Student: The target is a MoaD/ThiS family protein from a Gemmatimonadaceae bacterium: MITIELPRSLIGPNDKGTIVLQENFRTVGDAIRALETHTPAAIDSVLDERGNLRQHVNVFLNAENTRFLNGLDTPAPDGSRIFVIGAISGG

The starting minibinder is: PLSDEELRALVFALAIRLVRGPEFSPEGYRRLKSAFERIAEATGDERIREDARLLAENVREILRANQ

Here is the predicted structure of the unmutated complex.
Amino acid sequence: MITIELPRSLIGPNDKGTIVLQENFRTVGDAIRALETHTPAAIDSVLDERGNLRQHVNVFLNAENTRFLNGLDTPAPDGSRIFVIGAISGG
Amino acid sequence: PLSDEELRALVFALAIRLVRGPEFSPEGYRRLKSAFERIAEATGDERIREDARLLAENVREILRANQ
Repeated sequence: MITIELPRSLIGPNDKGTIVLQENFRTVGDAIRALETHTPAAIDSVLDERGNLRQHVNVFLNAENTRFLNGLDTPAPDGSRIFVIGAISGG
Repeated sequence: PLSDEELRALVFALAIRLVRGPEFSPEGYRRLKSAFERIAEATGDERIREDARLLAENVREILRANQ
């Protein structure tokens, strides 16, 4: 089980910012890509067309910014909380 | 004074409050931005400093957008 916290600026008004995924994932990136099923609009605001984090987006695994770990390849153990922080203006 | 471990936890808690909680008043956002800036000044850990500075910039953008 993985919990992903999204800022409201990245999701529609009908969606909660907390998404609980019941699956297991190897990496933070795999968990984020699973957002396409739950909040498809949010994934384009988090990842670019090449699958990399957009420049203004930071992803924390628990209390650690993944850019100081292995980025999207950082392991995401069961029970992890992933926080997506930073805003990308529309457009 | 808070240790770097405690400062990291504080930065994270404030970031969660920013993302999840009800909106702040403009004064509340200014205080939050100042809190991040003070953490960046207090920490000896460059990772904590960078996170706090990025979060302060996010709050600045919110303040600008709300004008």

All the structures and binding effects we discuss are predictions, not laboratory measurements.

With Glu50Asn + Asn58Gln, is the binder predicted to hold the target more firmly?

Tutor: No, less firmly. Both swaps are in the binder's third helix, one removing a negative charge and the other lengthening an amide. Neither design has a reliable pose, so contacts cannot explain the drop. The starting design remains the parent.

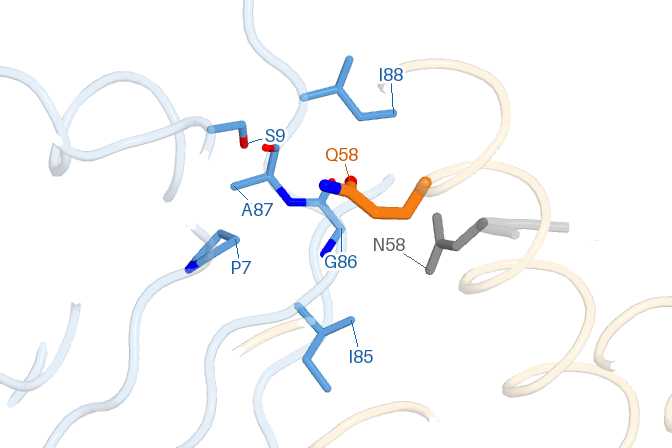
Asn58Gln near target Pro7, Ile85 and Ile88, with the old side chain gray, the new one orange and target residues blue. Throughout, dashed lines are the polar contacts of just the one model drawn; only those that persist from model to model count as bonds in the text.

Student: Is Arg8Val + Phe12Met + Arg20Ser + Asn58Arg bad news for binding?

Tutor: Yes, the prediction is worse. The binder's first helix loses two positive charges and an aromatic ring, while the third gains a charge. With the pose still uncertain, no single swap can be blamed.

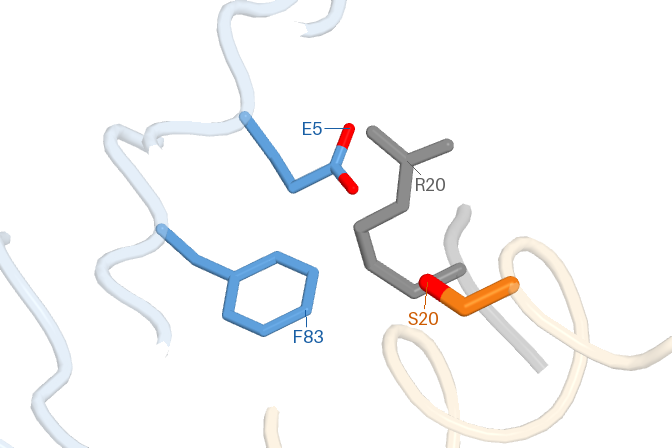
Arg20Ser near target Glu5 and Phe83, with the old binder laid onto the new pose.

Student: After Ala15Val + Leu54Ser + Glu57Met + Ile62Arg, how well does it bind?

Tutor: Far better, by prediction, and a credible pose emerges. Val15, in the first helix, rests against target Phe60 and Ile85. In the third, Ser54 hydrogen-bonds to target Asn58 and Arg67, Met57 touches target His56, and Arg62 hydrogen-bonds to target Ser9 while lying against Ile88. Matching greasy side chains to greasy surface, with polar bonds nearby, plausibly settles the binder, though the swaps share the credit. This becomes the parent.

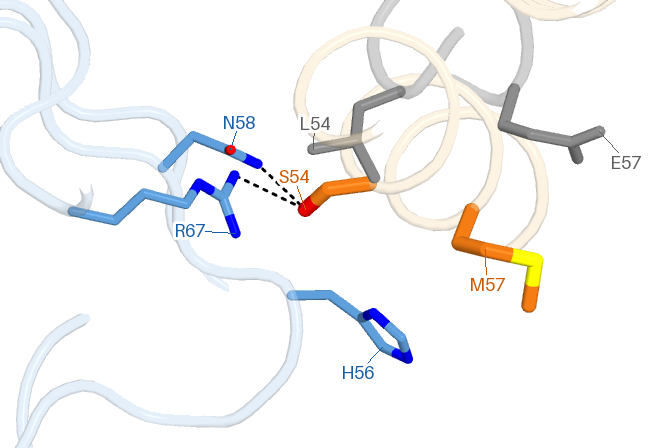
Leu54Ser and Glu57Met with target His56, Asn58 and Arg67.

Student: Would Phe12Glu + Asp51Asn give a firmer hold?

Tutor: No, a much weaker one is predicted, with no dependable pose. In the parent, Phe12 covers target Phe60, Asn62, Ala63 and Phe83, while Asp51 hydrogen-bonds to target Asn65 and forms a salt bridge with Arg67. Giving up the ring and the charge pair together may be more than this arrangement tolerates.

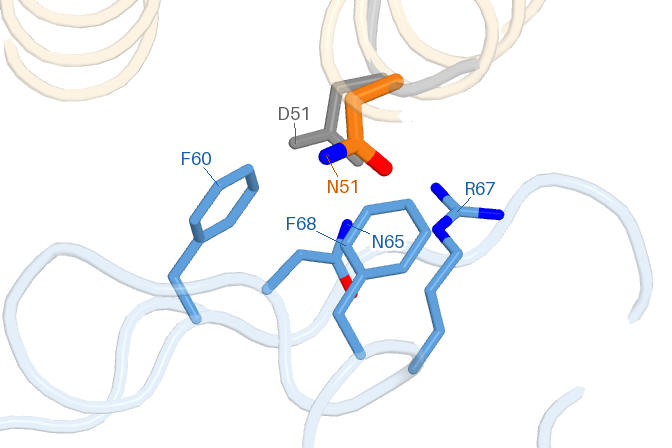
Asp51Asn near target Asn65, Arg67 and Phe68, with the mutant laid onto the parent's pose.

Student: Does Ile16Arg + Glu50Arg hurt binding?

Tutor: Yes, it is predicted to. Both arginines keep the old contacts, position 16 with target Phe83 and 50 with target Phe68. But Arg50 puts positive charge near target Arg67, which loses its bonds to binder Asp51 and Ser54. Repulsion in this pose may outweigh the contacts gained elsewhere.

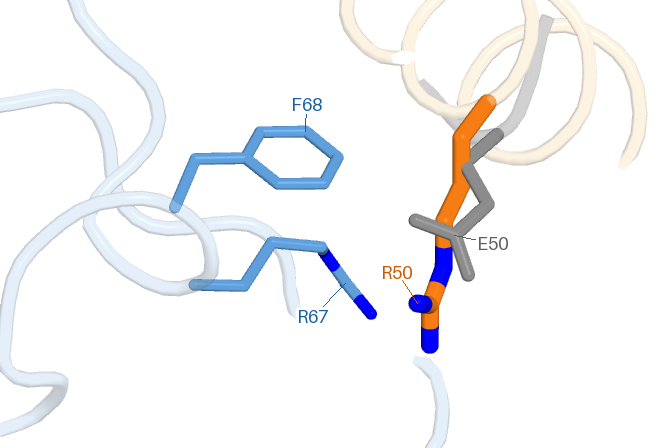
Glu50Arg beside target Arg67 and Phe68.

Student: How does the binder fare after Asp51Asn + Asn58Ile?

Tutor: Better in the prediction, and the pose shifts. Asn51 gives up the salt bridge to target Arg67, instead touching target Glu64 and hydrogen-bonding to the backbone of Asn65. Binder position 58 trades hydrogen bonds to the target backbone for packing against target Asn58, Phe60, Ile85 and Ala87, a largely nonpolar patch that should suit isoleucine. Binder Val15 and Val19 now reach target Phe83. Both swaps carry forward, so Asp51Asn is acceptable in this company.

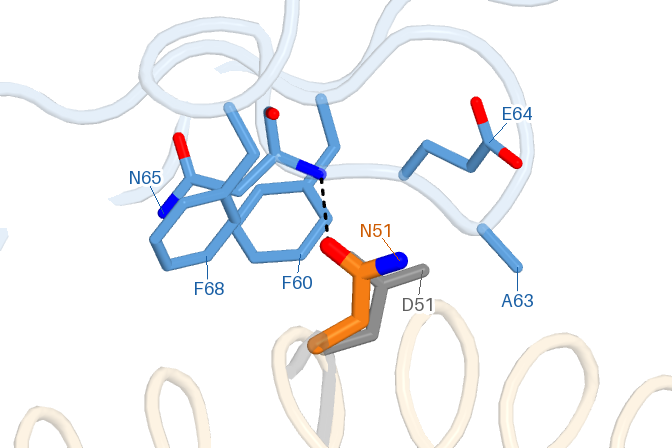
Asp51Asn near target Glu64, Asn65 and Phe68, with the old binder laid onto the new pose.

Student: Does Ile16Met + Leu18Val + Val19Phe + Ile58Val tighten the grip?

Tutor: No, predicted binding is far weaker and the pose becomes unreliable. The parent's Ile16 and Val19 lie on target Phe83, Val19 and Ile58 meet target Ile85, and Leu18 grazes it. The replacements are all hydrophobic, so shape seems to matter too, but the culprit is unclear.

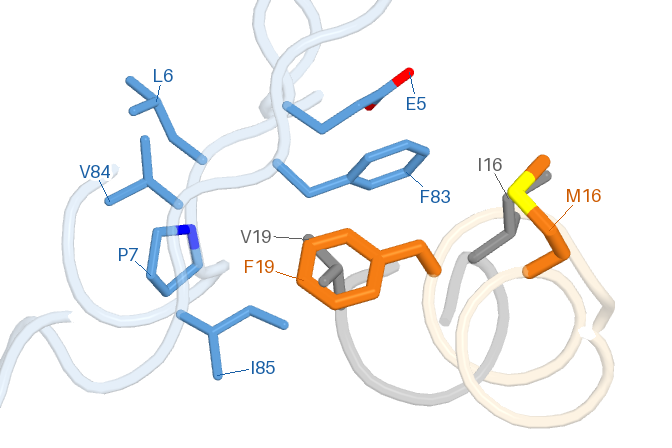
Val19Phe and Ile16Met near target Glu5, Pro7, Phe83 and Ile85.

Student: Is Phe12Ala + Gly21Lys bad news?

Tutor: Yes, computed binding falls. Phe12 spans target Asn62, Ala63, Arg81 and Phe83, whereas alanine only brushes Ala63. In the binder's loop, Gly21 grazes target Arg8, but lysine finds no lasting partner, and neighboring Arg20 loses target Glu5, Leu6 and Gly17. Either the shorter reach or a disturbed loop could be responsible.

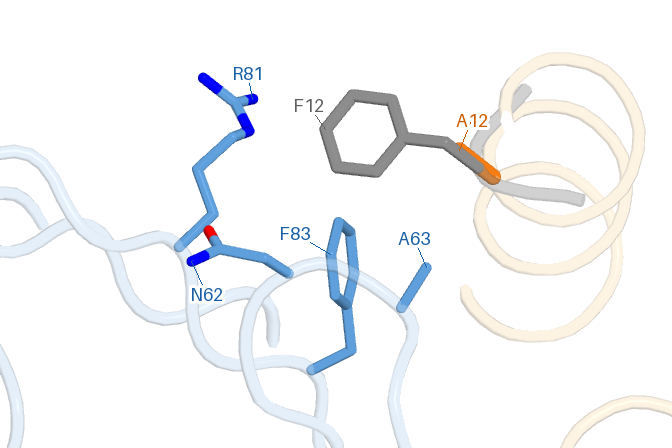
Phe12Ala with target Asn62, Ala63, Arg81 and Phe83.

Student: What should we expect after Val19Leu + Arg47Phe?

Tutor: Much weaker predicted binding. Leu19 keeps target Phe83 and gains Pro7, but loses Glu5 and Ile85, suggesting a poorer fit than valine's. In the third helix, Phe47 cannot replace arginine's salt bridge with target Glu64 and only skims target Phe68.

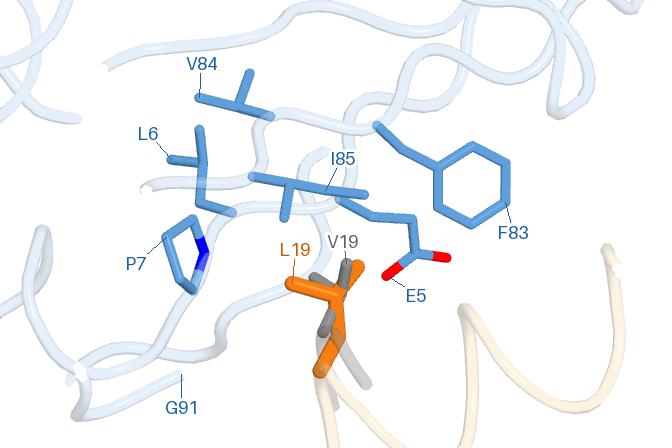
Val19Leu among target Glu5, Pro7, Phe83 and Ile85.

Student: Would the binder hold on more firmly with Phe12Ile + Val19Glu?

Tutor: No, less firmly, the prediction says. Ile12 keeps target Asn62 and Ala63 but loses Arg81 and Phe83. Glu19 leaves valine's site and touches just target Pro7. A carboxylate is probably ill suited to a greasy spot bordered by acidic Glu5.

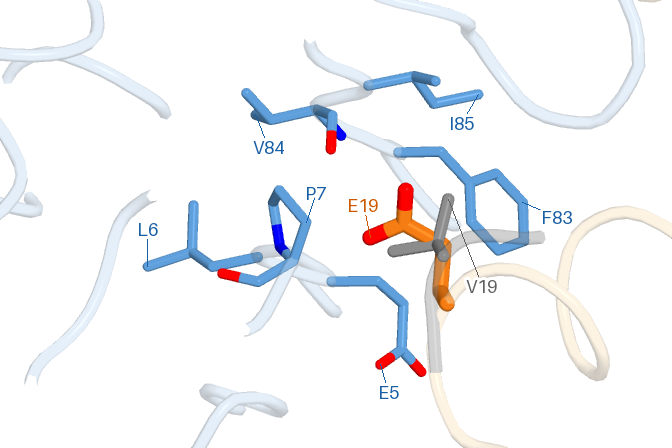
Val19Glu near target Glu5, Pro7, Phe83 and Ile85.

Student: On the present parent, is Ile16Arg + Glu50Arg harmful?

Tutor: No, here it is predicted to help. Arg16 still lies on target Phe83 and adds a salt bridge to target Glu5, despite the like charge of target Arg81 nearby. Arg50 stays on target Phe68, now without the close approach to Arg67. The same pair lost before Asp51Asn + Asn58Ile, so the shifted pose probably gives these charges better surroundings. This is the new parent.

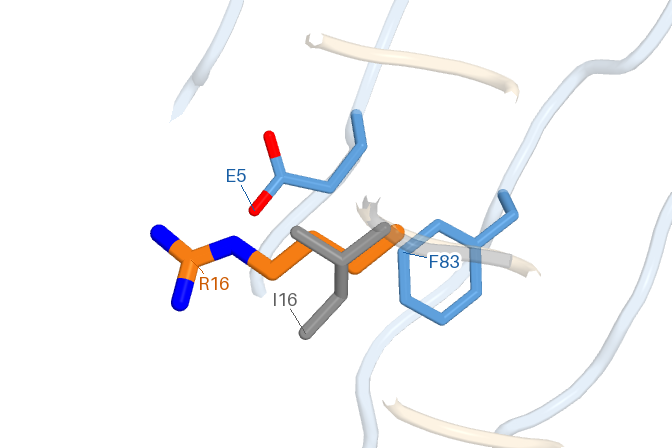
Ile16Arg with target Glu5 and Phe83.

Student: After Phe12Glu + Lys33Leu, how well does it bind?

Tutor: Better, as modelled. Glu12 keeps the ring's contacts with target Asn62 and Phe83, loses Arg81 and adds Ala63. Position 33, in the second helix, has no stable target contact either way. The contacts don't clearly explain the gain, but they show a ring is dispensable here, although Phe12Glu belonged to a much weaker mutant earlier. Both swaps stay.

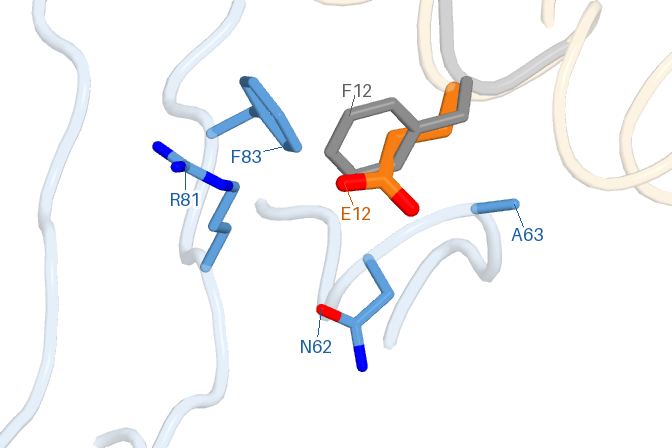
Phe12Glu with target Asn62, Ala63, Arg81 and Phe83.

Student: Does Arg8Met + Arg47Gln make the hold firmer?

Tutor: No, far looser by prediction. Binder position 8 only grazes target Ala63 before and after, and Gln47 actually gains a hydrogen bond to target Glu64, which arginine hardly touches. The contacts don't account for this, though losing two positive charges might matter.

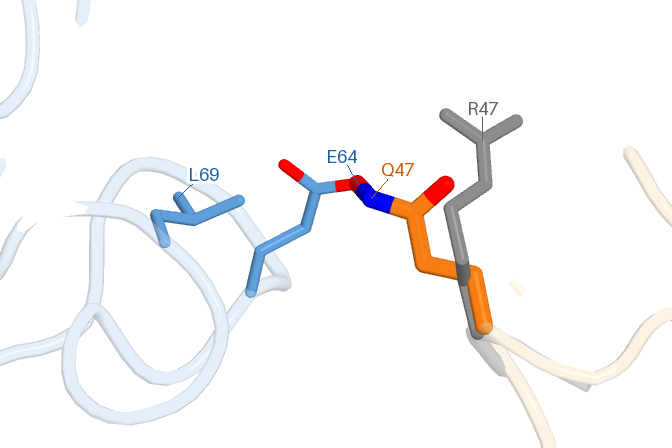
Arg47Gln near target Glu64 and Leu69.

Student: Is Val19Asp + Arg50Tyr bad for binding?

Tutor: Yes, the predicted loss is large, and the pose moves. Val19 nestles among target Glu5, Leu6, Pro7, Phe83 and Ile85, while aspartate merely skims Leu6, Pro7 and Lys16. Binder Arg16 also loses its salt bridge. Tyr50 keeps arginine's contact with target Phe68, so I suspect the new charge at 19.

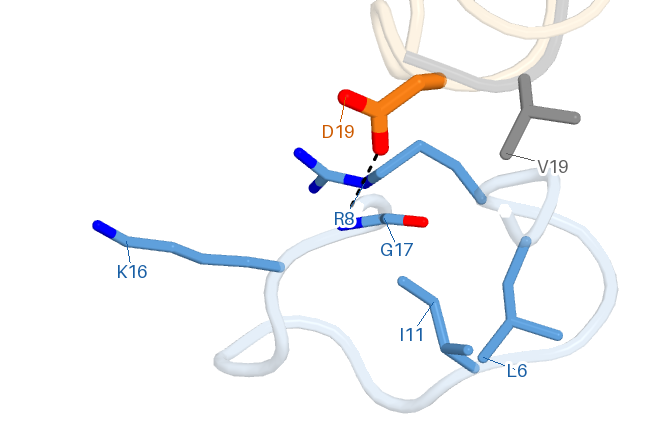
Val19Asp near target Leu6, Arg8 and Lys16, with the old binder laid onto the new pose.

Student: How does it do after Leu18Ile + Ala65Arg?

Tutor: Probably about as well as before, going by the prediction. Position 18 just brushes target Ile85 with either side chain. Near the binder's end, Arg65 reaches target Ile88, where alanine makes no steady contact, but binder Ile58 loses target Ile85. These changes may cancel, and the parent stays.

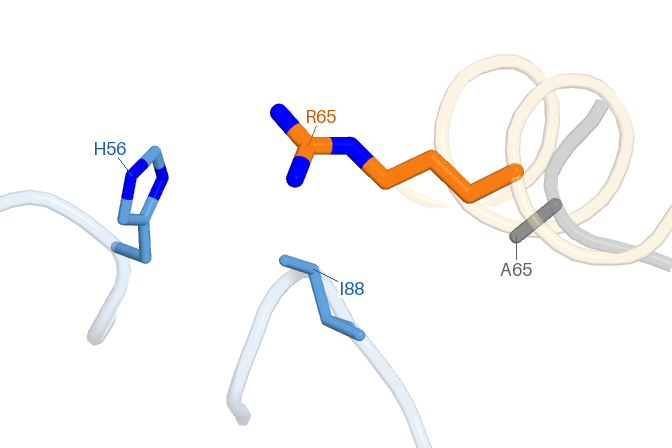
Ala65Arg near target His56 and Ile88.

Student: Would Val19Leu + Arg50Tyr hold the target more firmly?

Tutor: No, much less firmly in the prediction. Leu19 keeps valine's partners except target Leu6, and Tyr50 touches target Arg67 as well as Phe68. Yet along the first helix, Val11, Glu12 and Arg20 lose target Ala63, Asn62 and Glu5, respectively. The longer leucine may nudge that helix away, though tyrosine could contribute.

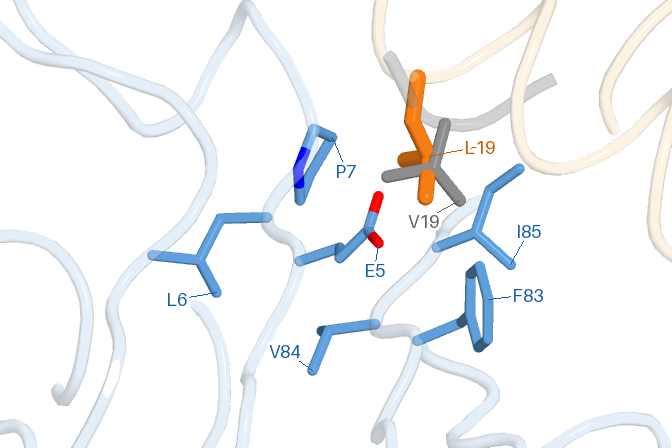
Val19Leu with target Glu5, Leu6, Pro7, Phe83 and Ile85.

Student: Which design is best overall?

Tutor: The parent produced by Phe12Glu + Lys33Leu, which has a confident modelled interface and is predicted to bind far better than the start: PLSDEELRALVEALVRRLVRGPEFSPEGYRRLLSAFERIAEATGDERIRRNARSLAMIVRERLRANQ

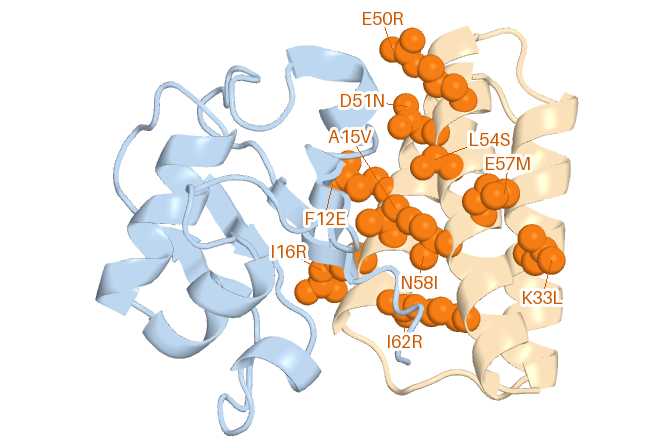
The final complex, with the target pale blue, the binder pale orange and side chains that differ from the start as orange spheres.

Student: So what does this target want from a binder?

Tutor: The predictions favor compact hydrophobic side chains over target Phe60, Phe83 and Ile85, supplied by binder Val15, Val19 and Ile58, with Leu55 alongside. Every mutant replacing Val19 with something larger or acidic does worse, although each carries other swaps.

Around that core, they favor binder Arg16 and Arg20 pairing with target Glu5, and a side chain at 12 long enough to span target Asn62 and Phe83. On the third helix, small polar Asn51 and Ser54 hydrogen-bond to target Asn65, Arg50 lies on target Phe68, and Arg62 bonds to the backbone of target Gly86.

They argue against crowding target Arg67 with positive charge and, more tentatively, against replacing binder Arg47 or Gly21 or putting tyrosine at 50. Judge each swap in its current pose, because the same pair can lose on one parent and win on another.